# Substitutions in a minibinder against a bacterial (Fe-S)-binding protein

The surface considered here belongs to a bacterial (Fe-S)-binding protein, possibly a single domain of it. It consists of a β-strand and the loop that follows, bordered by helical residues and the start of the chain, and it mixes histidines, hydrophobic side chains and charged groups.

Target sequence: MTHTLHRRGSRESLSCDYIVFTMSAKGFNEAGSGKKMKEFLDILLKYRPVNYGDMVTGNGYVKPREEIYNQIGDTSIVHGVFTDPKIVSDVLKELKAADLGTSVVVTGIHEDTEKCCRESSLEKHTVEHSLGIFGRLKRLPAEEILQLTTMCGHGMVPVNLVEKVVADIKRKKKTYREAALDLTRPCHCGVYNPVRAERLLRRLVPLMVLDGCG

The starting design, a minibinder of 67 residues: MHYVNAKVYLDDDDDEEYLLELLKKAVKKALKLSKKLGFKPSSIFLRVKVRTSSGKTFIIPGKIEKR

Predicted starting complex, target first:
């Protein structure tokens, strides 16, 4: 439930980072829940998300679209990632019209998600808030690295992977886009934003000094 | 209904009093949020996820109630 919640960044950086997802298991006790989840993914894909996936099967950068679609079932958690809150509003309007009976969760800057709900005439039932981080904060990596690692709430994008892709860029072994995809593929459920990751890498690489890399 | 989530990082040798102080800060921030956004504090479900320096994790659930 909180795997998308604690994404770090400035308001500007987070303004391109929205996740729409649903859950089938506890809110849906009827046969055919998996069929509703397939319809949910069909709607998301219509709007060309920058990433998508099912927590059960994987994301579209690792698995073929047809494999993810065909394996959707009653316990699936289907996600789509978007960069434009106006697109999210359109997605929510279509999801409301489809009336699939599944829970819909939107993660993003509070003001933008509130606007999306108003524009789609949806009422929020439950709101998840992040208070941020407390305690021994000096152990955390630099904020620029945290913005890249926190786009995966399951810890599949660790600091050393970020450092590796930065080195790959500096040595011209990979483009910024290829590096962003290297960060995206390990985040199984499909919530990692490769477009935002590419933007963050373009800002980070000039600032970062790596041992043996320069 | 509002779920309010905090992450807390501790050293293994931090005592209970330090954790309680951080929980107080989290509650105060949750109350400020409820006032800013206009929802009742009694509708808040607090979840505090704690991670220690040795990597141990646990969740402290809570509910803010007023009389």
């Amino acid at each position: 439930m909180t795997h998308t919640l604690h994404r770090r960044g400035s308001r500007e950086s987070l303004s391109c980072d929205y996740i729409v997802f649903t859950m089938s298991a506890k809110g849906f006790n009827e046969a055919g829940s998996g069929k509703k989840m397939k319809e949910f993914l069909d709607i998301l894909l219509k709007y060309r998300p920058v990433n998508y996936g099912d927590m059960v099967t994987g994301n579209g950068y690792v698995k073929p679209r047809e494999e993810i679609y065909n394996q959707i079932g009653d316990t699936s958690i289907v996600h789509g990632v978007f960069t434009d809150p106006k697109i999210v509003s359109d997605v929510l309007k279509e999801l409301k019209a489809a009336d699939l009976g599944t829970s819909v969760v939107v993660t993003g800057i509070h003001e933008d998600t509130e606007k999306c709900c108003r524009e789609s005439s949806l009422e929020k039932h439950t709101v998840e808030h992040s208070l941020g981080i407390f305690g021994r904060l000096k152990r955390l990596p630099a904020e620029e690295i945290l913005q890249l690692t926190t786009m995966c709430g399951h810890g599949m994008v660790p600091v050393n992977l970020v450092e590796k892709v930065v080195a790959d860029i500096k040595r011209k072994k990979k483009t910024y886009r290829e590096a962003a995809l290297d960060l995206t593929r390990p985040c199984h459920c499909g919530v990692y934003n490769p477009v935002r990751a590419e933007r963050l890498l373009r800002r980070l690489v000039p600032l970062m000094v790596l041992d043996g890399c320069g | 209904m509002h779920y309010v989530n905090a992450k807390v990082y501790l050293d293994d040798d931090d005592d209970e009093e330090y954790l309680l102080e951080l929980l107080k800060k989290a509650v105060k921030k949750a109350l400020k949020l409820s006032k800013k956004l206009g929802f009742k504090p009694s509708s808040i479900f607090l979840r505090v996820k704690v991670r220690t320096s040795s990597g141990k994790t646990f969740i402290i659930p809570g509910k803010i109630e007023k009389r």

Nothing here rests on a binding measurement, as every structure and outcome is a prediction. Each round makes substitutions in the incumbent, the best design so far, and compares the result with it. Substituted residues always belong to the binder.

## Round 1: Y18→F

With Y18→F in the first helix, the design ranks about level with the start. The ring loses its hydroxyl, but the model cannot place either version reliably on the target, so there are no contacts to compare. The starting design remains the incumbent.

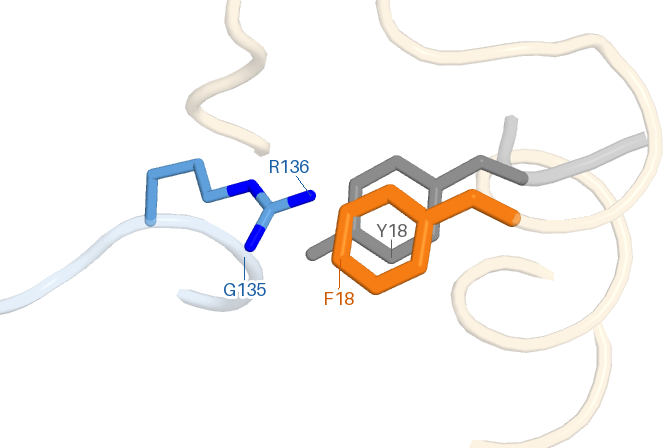
Y18→F beside target G135 and R136, with the old side chain in gray, the new one in orange and target residues in blue. Only one of the repeated predictions is pictured each time, with dashes for its possible hydrogen bonds; the text counts only contacts that most of the models share.

## Round 2: L10→W

L10→W, in the first strand, is predicted to be harmless but brings no gain, and is not kept. The leucine has no dependable placement against the target, and the much larger tryptophan finds no consistent partner there.

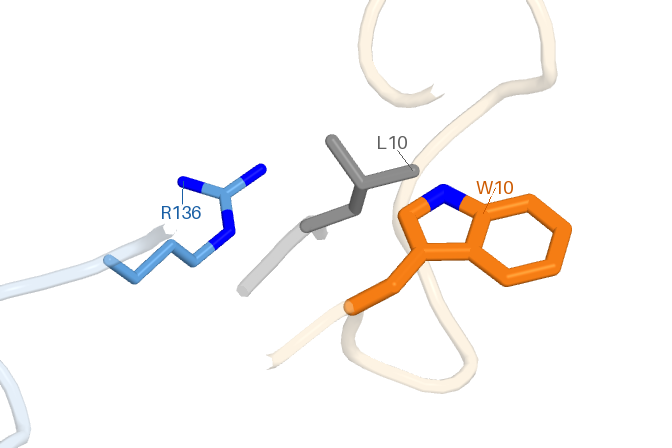
L10→W with target R136.

## Round 3: F39→H

The loop substitution F39→H leaves the ranking essentially unchanged. A smaller, polar ring replaces a hydrophobic one, yet the binder's position is as uncertain as before, and the incumbent stays.

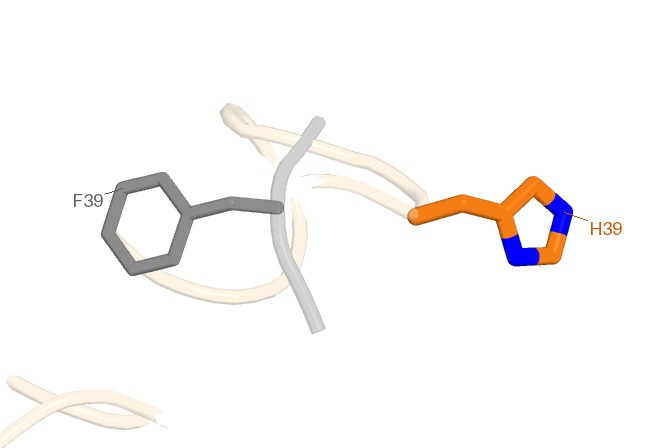
F39→H, with the old binder laid onto the new pose and no target residue near enough to draw.

## Round 4: Y3→F and D11→E

Together, Y3→F in the first strand and D11→E in the following loop make the design about as likely to bind as before, by the model. These conservative changes preserve a ring and a negative charge. No settled binding mode emerges, and neither is retained.

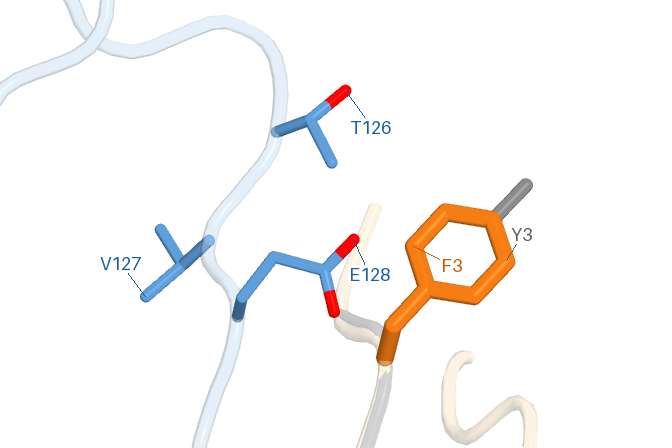
Y3→F with target T126, V127 and E128.

## Round 5: K7→S and A30→V

Combining K7→S in the first strand with A30→V in the first helix is predicted to be harmful, and both are dropped. With neither design reliably docked, contacts cannot explain why. Losing the lysine might matter, as might placing a β-branched side chain in a helix.

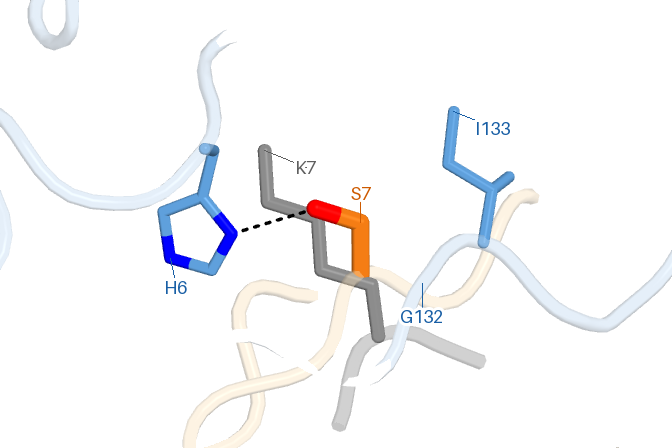
K7→S with target H6, G132 and I133.

## Round 6: K29→R and L37→Y

A design carrying K29→R and L37→Y, both in the first helix, ranks higher and becomes the incumbent. The previously unplaced binder now has a defined interface. Its R29 hydrogen-bonds to the backbone of target L131 and lies against target L131 and F134, while its Y37 rests on target H110.

Arginine's flat guanidinium group can both cover hydrophobic surface and donate hydrogen bonds, and tyrosine offers a ring to a histidine. Either could help to anchor the helix, but their effects cannot be separated.

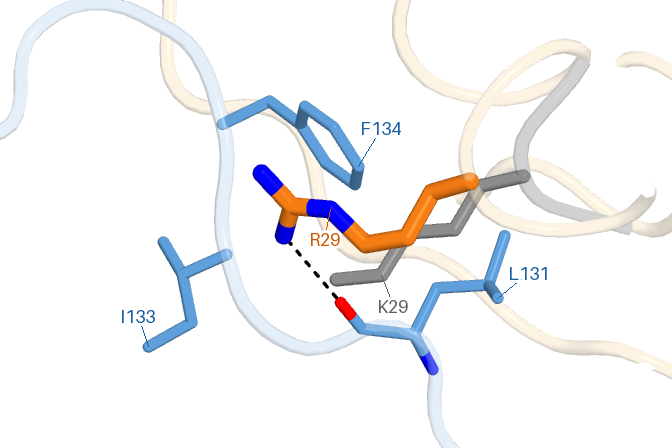
K29→R with target L131, I133 and F134.

## Round 7: D11→Y

D11→Y makes the design less likely to bind, by the model. In the incumbent, this loop aspartate lies against target R136 and forms salt bridges with target R136 and R139. With tyrosine, the binder's placement becomes uncertain again, suggesting that a neutral ring cannot replace the charge pairing. The aspartate stays.

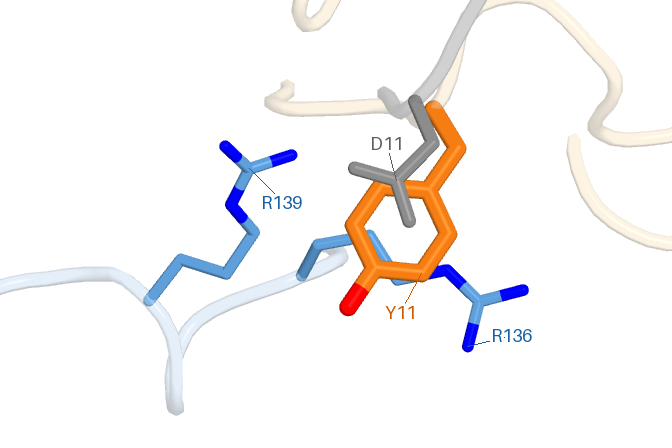
D11→Y with target R136 and R139.

## Round 8: L22→V

Shortening a side chain of the first helix through L22→V is predicted to be helpful, and the valine is carried forward. The leucine touches target G135, whereas the valine meets target F134. The smaller residue may let the helix sit more snugly against that aromatic ring, outweighing valine's weaker preference for helices.

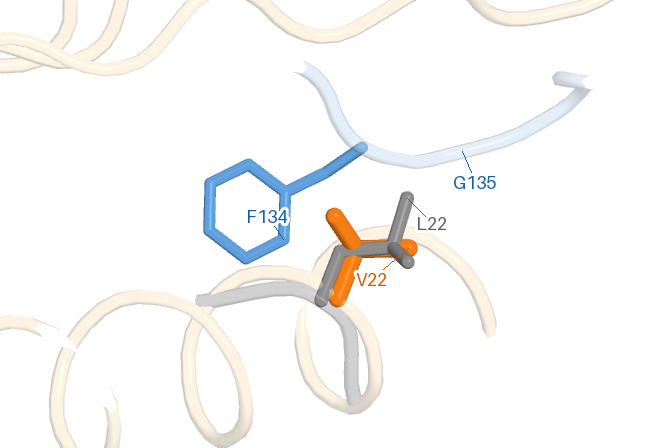
L22→V with target F134 and G135.

## Round 9: Y9→M and F39→E

The pair Y9→M and F39→E ranks lower and is discarded. In the first strand, methionine preserves the backbone hydrogen bonds to target F134 and R136, but trades tyrosine's contacts with target I133 and L140 for one with target R139. In the loop, glutamate gives up phenylalanine's contact with target H129 and finds no lasting replacement.

Elsewhere, binder K7, V22 and Y37 gain contacts with target I133, G135 and H129, respectively. These apparently do not compensate, although either lost ring could be responsible.

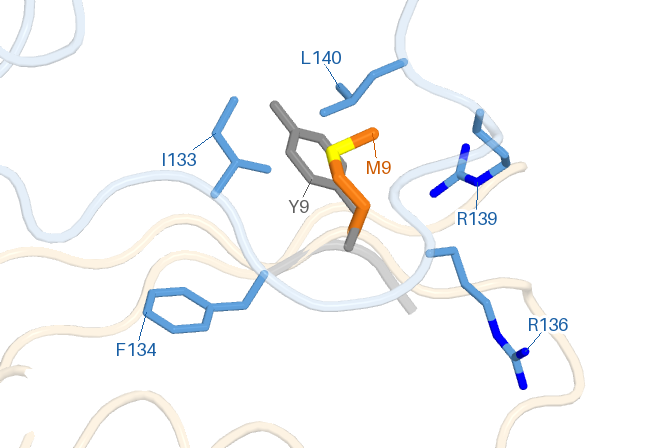
Y9→M with target I133, F134, R136, R139 and L140.

## Round 10: M1→F and D11→I

After M1→F and D11→I, the design is far less likely to bind, by the model, and the incumbent stands. Beforehand, binder M1 pairs its backbone with target V127 and binder D11 engages target R136 and R139; afterwards, no reliable arrangement is found. Removing the acid is a plausible cause, given round 7, but the phenylalanine may add to the damage.

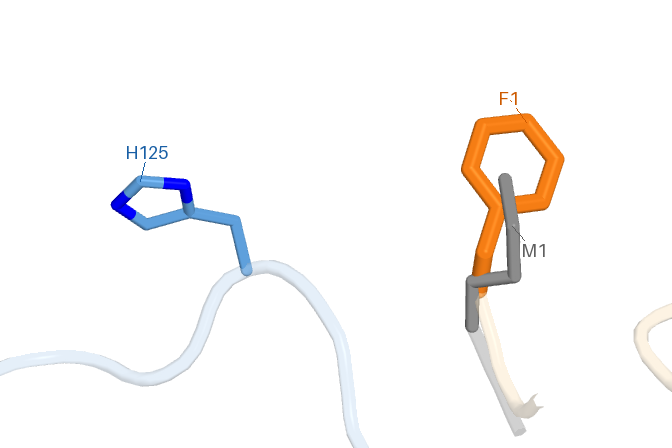
M1→F with target H125.

## Round 11: M1→P

M1→P alone is predicted to be harmless, though it does not displace the incumbent. The backbone hydrogen bond to target V127 survives, and binder Y37 gains a contact with target H129. This terminal position seems to work mainly through its backbone, which would explain why it tolerates a residue that usually disturbs strands.

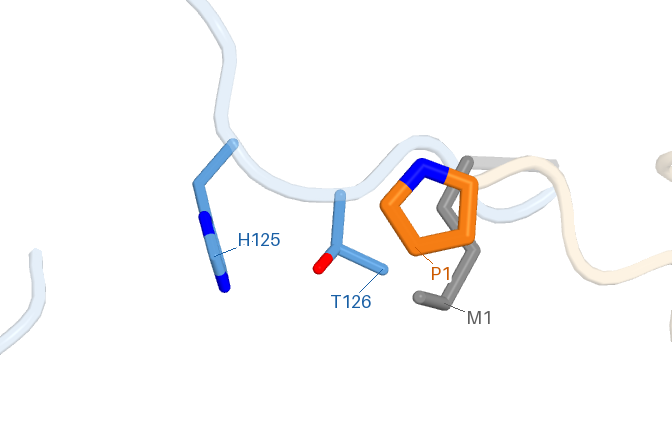
M1→P with target H125 and T126.

## Round 12: F39→Y

With F39→Y, the design ranks higher and takes over as the incumbent. The ring still lies against target H129 and now also hydrogen-bonds to it. The neighbors adjust: binder Y37 reaches this histidine, while binder H2 loses its hydrogen bond to it and binder V4 its packing.

Tyrosine probably suits the site because it adds a polar group while keeping the ring. Glutamate, polar but without a ring, makes no stable contact here in round 9. Histidine in round 3 says little, since that binder has no defined position.

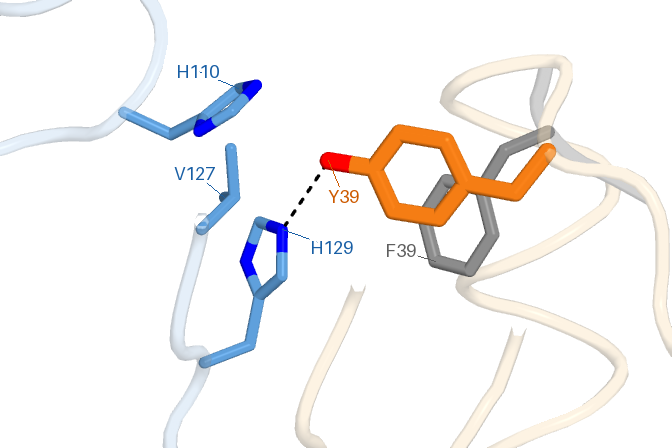
F39→Y with target H110, V127 and H129.

## Round 13: D11→E and A26→P

Introducing D11→E with A26→P is predicted to be harmful, so neither is adopted. Glutamate still touches target R136 and pairs with target R139, but the salt bridge to R136 disappears. Proline, like alanine, contacts target F134, while nearby binder A30 loses touch with target L131. The longer acid may fit less well, or proline, which lacks a backbone amide hydrogen, may distort the first helix.

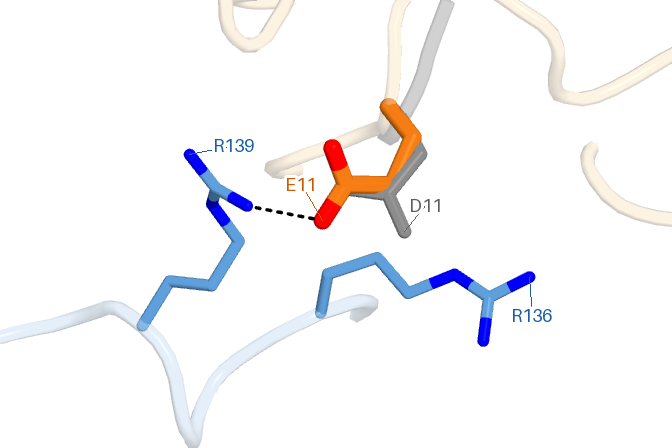
D11→E with target R136 and R139.

## Round 14: A6→R

The first-strand variant A6→R ranks far lower and is rejected. Alanine nestles against target L131 and F134, whereas the arginine version cannot be docked with confidence. A long, charged side chain probably has no room against this hydrophobic patch, which the binder's helix also covers.

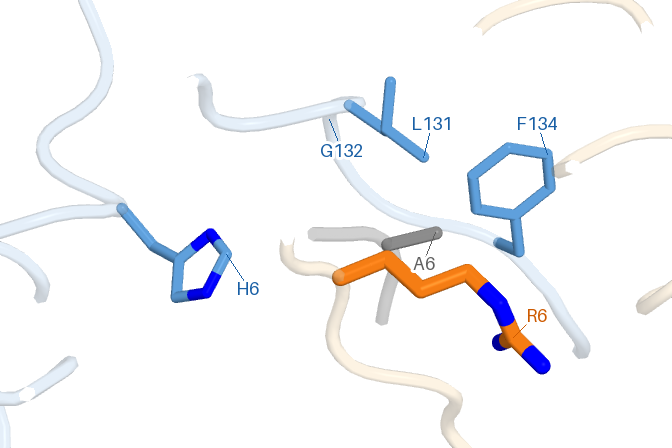
A6→R with target H6, L131, G132 and F134.

## Round 15: Y3→K and D11→W

Y3→K together with D11→W is predicted to be very harmful, leaving the incumbent in place. Lysine keeps tyrosine's contacts with target T126 and E128 and its backbone pairing with target V127 and H129, and adds a salt bridge to E128. Tryptophan leans on target R139 and L140 but forfeits aspartate's salt bridges.

The changes spread. Binder D13 now pairs with target R139, and binder Y18 hydrogen-bonds to the backbone of target G135 and R136. However, binder N5 loses its hydrogen bond to target E128, and binder Y9 its backbone pairing with target R136. Losing the aspartate may loosen this end of the strand, though the lysine could share the blame.

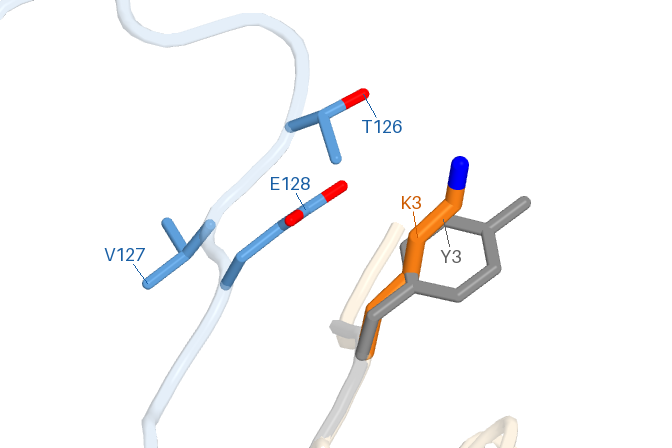
Y3→K with target T126, V127 and E128.

## Round 16: K7→F

By the model, K7→F leaves the design less likely to bind, and the lysine is retained. Phenylalanine maintains the contact with target H6 and the backbone bonds to target G132 and F134, and also reaches target I133. The contacts therefore do not explain the decline; lysine's charge or flexibility may matter, which would also fit round 5.

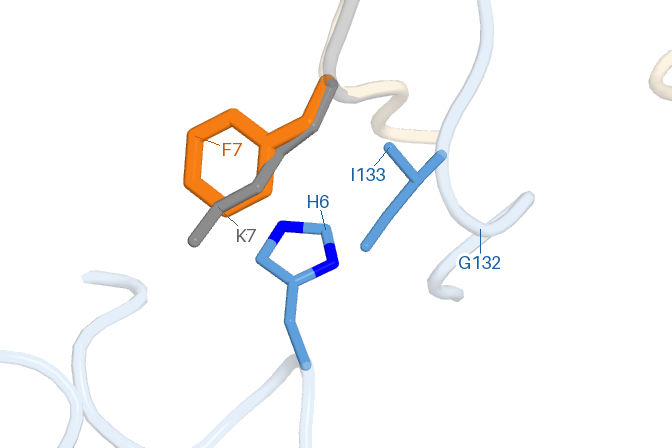
K7→F with target H6, G132 and I133.

## The final design and what the target favors

The best design is the one from round 12, which carries L22→V, K29→R, L37→Y and F39→Y. It ranks far higher than the start and has a confidently predicted interface.

Final sequence: MHYVNAKVYLDDDDDEEYLLEVLKKAVKRALKLSKKYGYKPSSIFLRVKVRTSSGKTFIIPGKIEKR

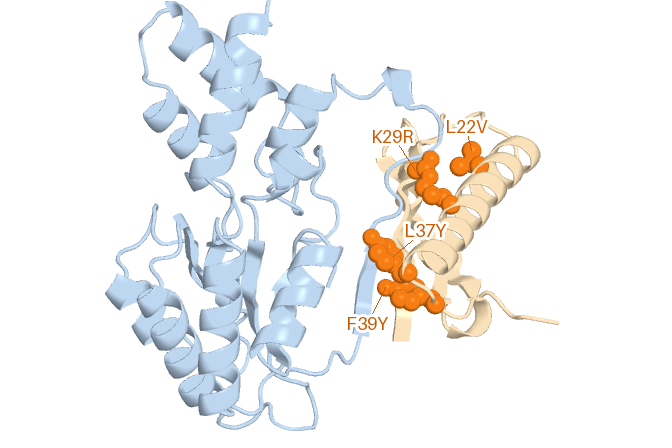
The final complex, with the target in pale blue, the binder in pale orange and side chains that differ from the start as orange spheres.

The predictions favor a binder strand whose backbone, at positions 1, 3, 5, 7 and 9, pairs with the target from V127 to R136. Beside it, a helix covers target L131 and F134. The favored design presents small side chains to this patch at positions 6, 22, 26 and 30, along with an arginine at 29 that reaches the target backbone. At one end of the interface, tyrosines at 37 and 39 meet target H110, E111 and H129 with rings and hydrogen bonds. At the other, aspartate at 11 complements target R136 and R139.

Single substitutions support alanine at 6, lysine at 7, aspartate at 11, valine at 22 and tyrosine at 39, while binder R29 and Y37 are supported only as a pair. The predictions argue against a bulky charged residue at 6, phenylalanine at 7 and large neutral residues at 11. Less certainly, because the evidence comes from paired substitutions, they also disfavor proline within the helix and removal of the rings at 9 and 39.